Designing a minibinder for a LamG domain-containing protein

A tyrosine on a loop is the landmark of this site, with five residues of the starting binder gathered around it. The target is a LamG domain-containing protein from the DPANN group, possibly just one domain of it, and the binder has 65 residues. All structures and changes in binding described here come from computation, not measurement.

Target sequence: MQIGVKEQHIEDLTKNTQMNVEEGSITFWIDVNKVKYNDNQATILLNWGNKDGSLFIVKDSDNKLKFFHVYYGFGRTDAEIDVRDLSSGEKHMVAVTWSVPKKEINLYIDGGKRKVKSLIKY

Starting binder: MKEYEFSDDFIRVRVIEEDGEIQALTLQFLDPDDPDKVDYEVKQEVELPEGMTVEEFAKSFVRPQ

Predicted complex (target, then binder):
């Protein structure tokens, strides 16, 4: 069953007081027509922020999917997965989690078929 | 009006500040193989956190050099 494509533009990010920089998760599908995984081009998939921090998800020009967690006044933590061999003809699901108390961020593709954890140092 | 700029290998942040208020925040995502090349640029609207200098805020986006 195909799950609908979600564009991660929920509301004005600078005014989303419900985003918790300390802990949370986001899951979405990448539209088959919006991202080329081996084209050496950067594509922004998520650009969220509020008074406490920012979250970015980018398919970067090195053909890696990257998740950036920024906690203002403390720093930034990065996670990345090579995606150059993902099929552009299929939808792919992306999930990220972050937890300052647990000192980790995670990036998952397709329910965890590819995954990586990075340690938060703040 | 004051301008602040910091960068690492991945992100360049520019902040424009006036009278203690952030007027513009621009983030440039740099080519991983060429930091002089900007791959993509985004802008965010954000208020300076209370008790934080603009420099401290902007440096949150980049790794220490």
């Amino acid at each position: 069953m195909q799950i609908g494509v979600k564009e991660q533009h929920i509301e004005d990010l600078t005014k989303n007081t419900q985003m918790n920089v300390e802990e949370g998760s986001i899951t979405f599908w990448i539209d088959v027509n919006k991202v080329k995984y081996n084209d050496n081009q950067a594509t922004i998939l998520l650009n969220w922020g509020n008074k406490d921090g920012s979250l970015f998800i980018v398919k970067d020009s090195d053909n890696k999917l990257k998740f950036f967690h920024v906690y203002y006044g403390f720093g930034r933590t990065d996670a990345e997965i090579d995606v150059r061999d993902l099929s552009s003809g299929e939808k792919h699901m992306v999930a990220v989690t972050w937890s300052v108390p647990k000192k980790e961020i995670n990036l998952y593709i397709d329910g965890g078929k590819r995954k990586v954890k990075s340690l938060i140092k703040y | 009006m004051k301008e602040y700029e910091f960068s690492d290998d991945f992100i360049r942040v520019r902040v424009i500040e006036e009278d203690g208020e952030i007027q513009a925040l621009t983030l440039q995502f740099l080519d991983p193989d060429d930091p002089d090349k900007v791959d993509y640029e985004v802008k965010q609207e954000v208020e300076l956190p209370e008790g934080m200098t603009v420099e401290e805020f902007a440096k949150s986006f980049v790794r220490p050099q």

That tyrosine is target Y72. Nearby strands carry the hydrophobic target residues I44, F56, F68 and V70, along with the charged target R76. Residues not marked as the target's belong to the binder. Each step is built on and compared with the reference, the best design so far.

Step 1. Problem: What does F10L do in a binder loop? Solution: Predicted binding is greatly improved, and this becomes the reference. F10 only grazes target K66, R76 and D78; L10 does the same and also brushes target F68. Leucine may fit more easily than a rigid ring, but such light contacts do not explain so large a gain.

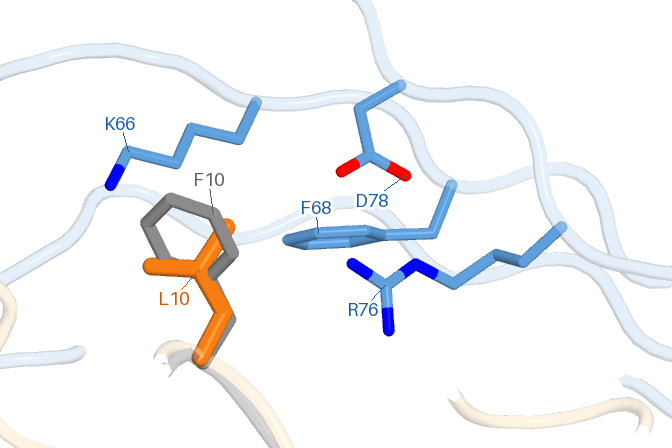
F10L near target K66, F68, R76 and D78, with the old side chain gray, the new one orange and target residues blue. The close-ups each come from a single predicted structure, whose polar contacts are dashed; a bond that most other predictions lack is treated as absent in the text.

Step 2. Problem: How does Q44E+V46F fare? Solution: The pair is predicted to stabilize the complex and is carried forward. On strand 4, E44 keeps glutamine's hydrogen bond to target N47 but loses those to target S54 and W48, along with packing on target F56. V42 also loses packing. Loop residue F46, like the valine, only skims target Y72, so the contacts leave the gain unexplained.

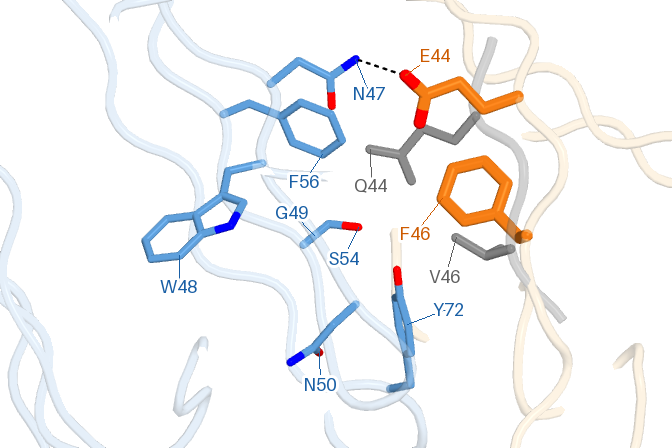
Q44E+V46F with target N47, W48, S54, F56 and Y72.

Step 3. Problem: What follows from F29M+V42H? Solution: Predicted binding is sharply reduced. On strand 3, F29 lies against target F56 and F68, whereas M29 meets target I44, F56 and V58. H42 stays as marginal as the valine, and P32 and Y40 lose some packing. Loss of the aromatic contact with target F68 is a plausible cause, though the two changes are not separated.

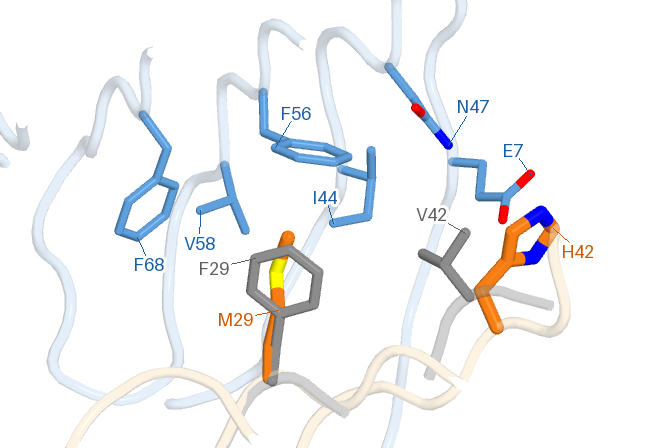
F29M+V42H with target I44, N47, F56, V58 and F68.

Step 4. Problem: What is the effect of D39E+S60D? Solution: It is predicted to be very damaging, and the binder cannot be placed reliably. In the reference, D39 on strand 4 hydrogen-bonds to target S61, and helix residue S60 to the backbone of target G73. A longer acid near target D60, or a new charge against target Y72, could disturb these contacts.

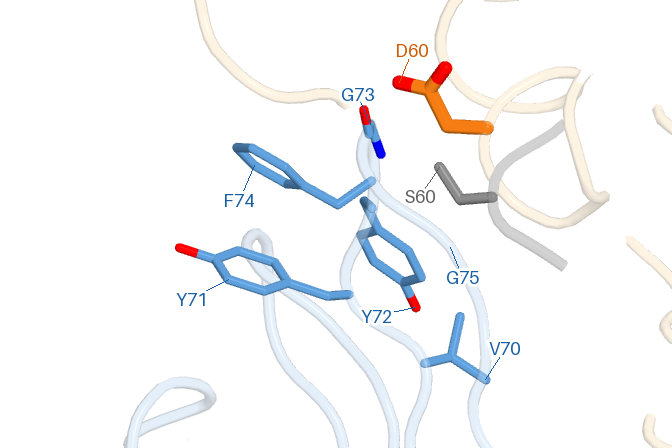
S60D beside target Y72, G73 and their neighbors.

Step 5. Problem: How does the complex respond to P32A+F57Y+F61Q? Solution: The set is predicted to destabilize it severely, leaving no trustworthy bound structure. The reference rests P32 on target D60 and D62, F57 on target Y72, and F61 on target F56, V70 and Y72. Polar glutamine probably suits that last, hydrophobic setting poorly, but any of the three changes may contribute.

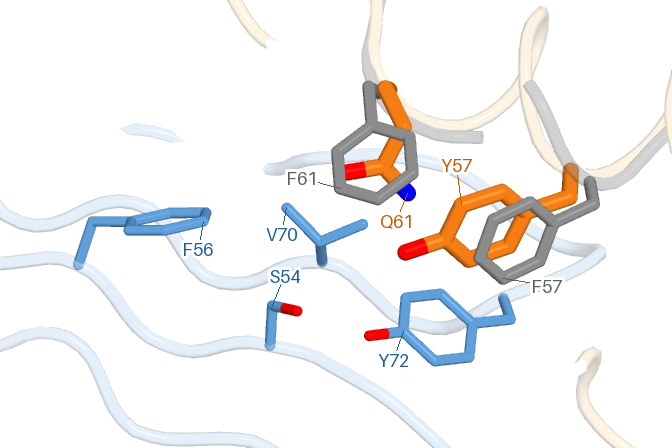
F57Y+F61Q laid onto the earlier design's pose, with target F56, V70 and Y72.

Step 6. Problem: What happens with L27F+E44V, on strands 3 and 4? Solution: Predicted binding is greatly reduced, and the binder's position becomes uncertain. L27 originally sits against target F56, where a ring may be too bulky. Valine's side chain also cannot replace the hydrogen bond from E44 to target N47. Either could matter.

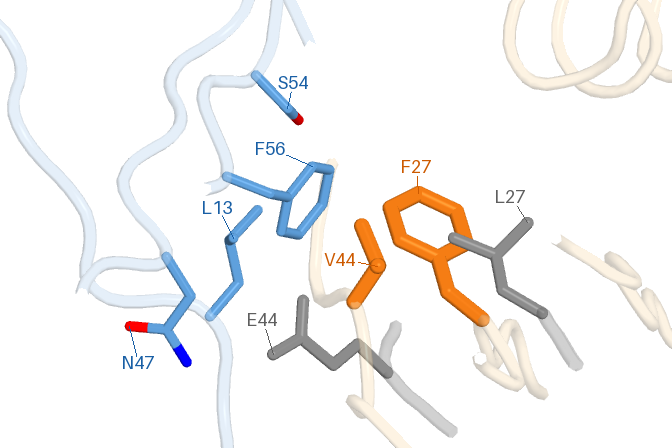
L27F+E44V with target N47, S54 and F56.

Step 7. Problem: Where does D8E+E56D+F61Q lead? Solution: It is predicted to be highly damaging, with no dependable model of the complex. In the reference, D8 forms a salt bridge with target R76, while E56 hardly reaches target G73. Both swaps preserve charge, so suspicion falls again on F61Q, although it is not tested alone.

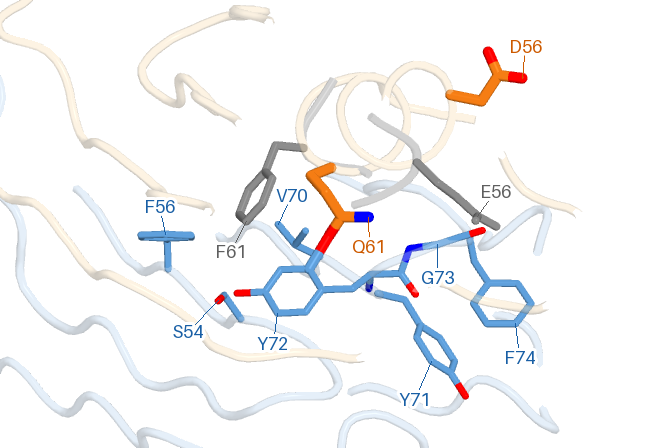
E56D+F61Q with target F56, V70, Y72 and G73.

Step 8. Problem: What does F29V do by itself? Solution: It is predicted to destabilize the complex strongly, and no convincing arrangement emerges. Short, branched valine presumably cannot span target F56 and F68 as the ring does. Hydrophobic character alone appears insufficient here.

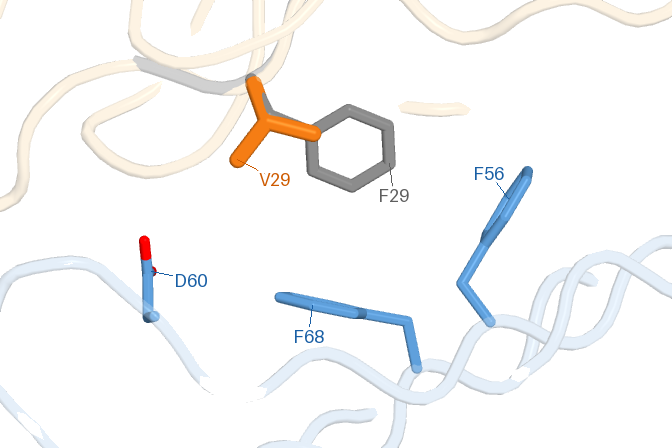
F29V laid onto the earlier design's pose, with target F56, D60 and F68.

Step 9. Problem: How does L10M+P49G+F57M compare with the reference? Solution: Predicted binding is reduced. M10 settles more closely against target K66 and F68, and M57 keeps contact with target Y72. However, G49 gives up proline's packing on that tyrosine, and P32, D39 and Y40 each lose a contact. A more flexible loop may be part of the cost.

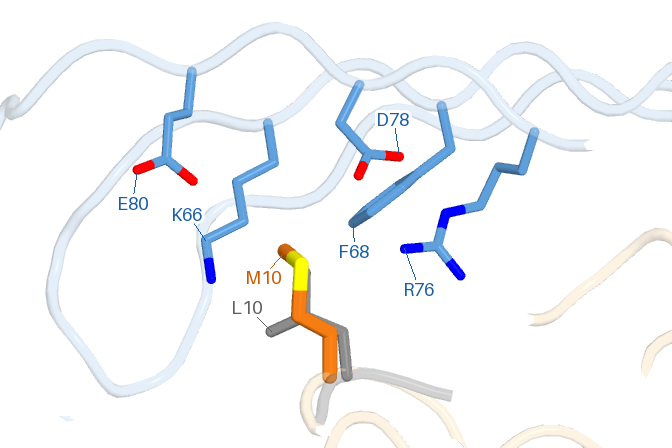
L10M with target K66, F68, R76 and D78.

Step 10. Problem: What comes of I11D on strand 2? Solution: This change is predicted to be severely damaging, leaving the binding mode unresolved. I11 leans on target R76. Although an acid might be expected to pair with arginine, this position seems to need nonpolar packing, and aspartate is also a poorer strand former.

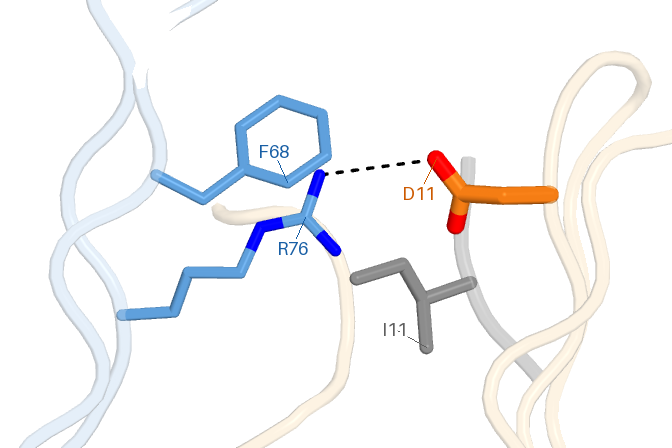
I11D with target F68 and R76.

Step 11. Problem: What is the result of L10G? Solution: Predicted binding is much reduced, with no reliable placement. L10 makes only glancing contacts with target K66, F68, R76 and D78, which hardly account for the loss. Glycine may loosen the loop or leave this surface uncovered.

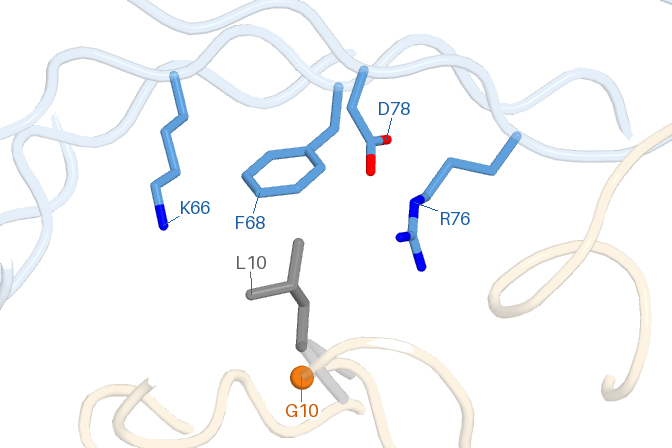
L10G laid onto the earlier design's pose, with target K66, F68, R76 and D78.

Step 12. Problem: How do the loop changes D33E+V62A behave? Solution: Together they are predicted to destabilize the complex. E33 loses a faint contact with target D62, while A62 brushes target R76 much as valine does. The cost may be indirect, since P32 loses its packing on target D60, and Y40 on target A42 and V58.

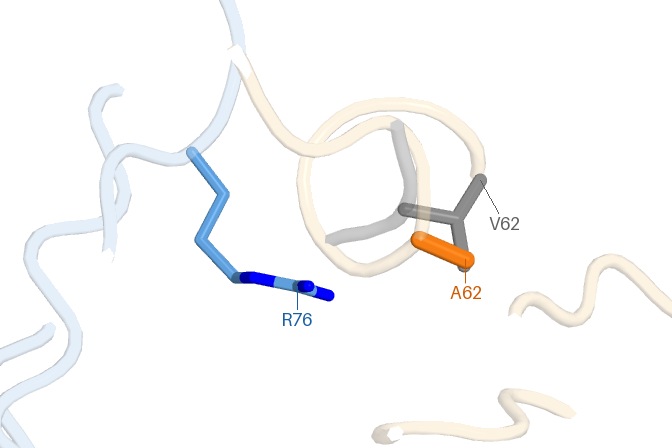
V62A beside target R76.

Step 13. Problem: What about F29L+R63A? Solution: The pair is predicted to be very damaging. L29 no longer rests on target F56 and F68, and only grazes target I44 and V58. A63 removes a positive charge near target R76 but also the salt bridge to target D78. The result fits a need for the ring at position 29 without isolating it.

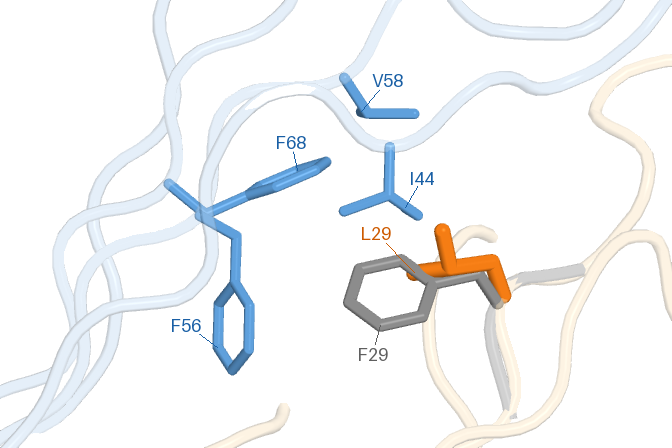
F29L with target I44, F56, V58 and F68.

Step 14. Problem: What does S60A do in the helix? Solution: It greatly reduces predicted binding. Alanine still touches target Y72 and gains a backbone hydrogen bond with target R76, but the bond to the backbone of target G73 disappears. The serine hydroxyl probably helps anchor the helix to this target loop.

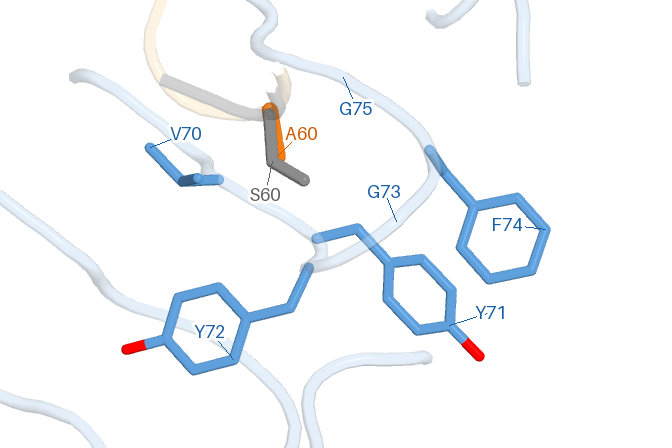
S60A beside target Y72, G73 and their neighbors.

Step 15. Problem: How does I16T+V42L+V62L turn out? Solution: It is predicted to be advantageous and becomes the reference. Where V42 scarcely meets target N47, the longer L42 reaches hydrophobic target I44 and F56. L62 gains a backbone-to-backbone hydrogen bond with target R76, and F46 now rests on target Y72. Position 16 has no lasting target contact either way. The added packing and bond may both help, but no single change can be credited.

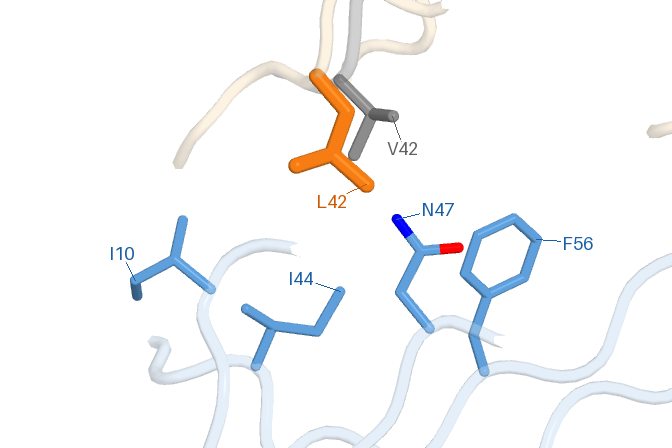
V42L with target I44, N47 and F56.

Step 16. Problem: What follows from L27V+E47P+L62V? Solution: The set is predicted to destabilize the complex greatly. V27 falls short of target F56, and V62 loses the backbone bond to target R76. Position 47 stays off the interface, though proline could reshape its loop. New contacts elsewhere, including a hydrogen bond from D31 to target S61, apparently fail to compensate.

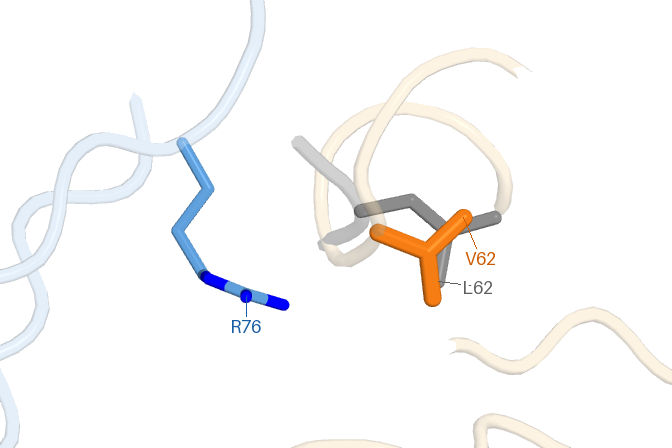
L62V beside target R76.

The best design is the one from step 15, carrying F10L+I16T+V42L+Q44E+V46F+V62L. Its predicted binding is greatly improved over the start, and its interface is modelled with confidence.

Final binder: MKEYEFSDDLIRVRVTEEDGEIQALTLQFLDPDDPDKVDYELKEEFELPEGMTVEEFAKSFLRPQ

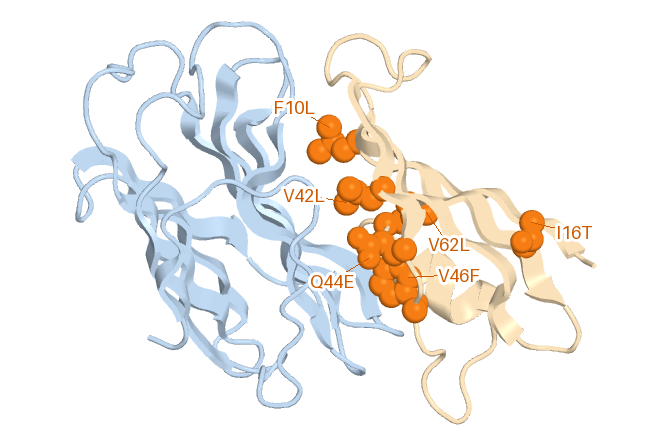
The final complex, with the target pale blue, the binder pale orange and side chains that differ from the start as orange spheres.

What does this target want from a binder? The predictions favor well-fitted hydrophobic cover for its strands: F29 across target F56 and F68, L27 and L42 against target F56, and F61 linking target F56, V70 and Y72. At position 10, leucine is preferred to both phenylalanine and glycine. Around target Y72, the favored design gathers F46, P49, M52 and F57, with S60 supplying a hydrogen bond to the backbone of target G73. Target R76 is met by a salt bridge from D8, nonpolar packing from I11 and backbone bonds from F61 and L62.

The predictions argue most directly against valine at 29, aspartate at 11, glycine at 10 and losing the hydroxyl at 60. With less certainty, because the changes come in groups, they also discourage other nonaromatic residues at 29, a polar residue at 61, and resizing the leucine at 27.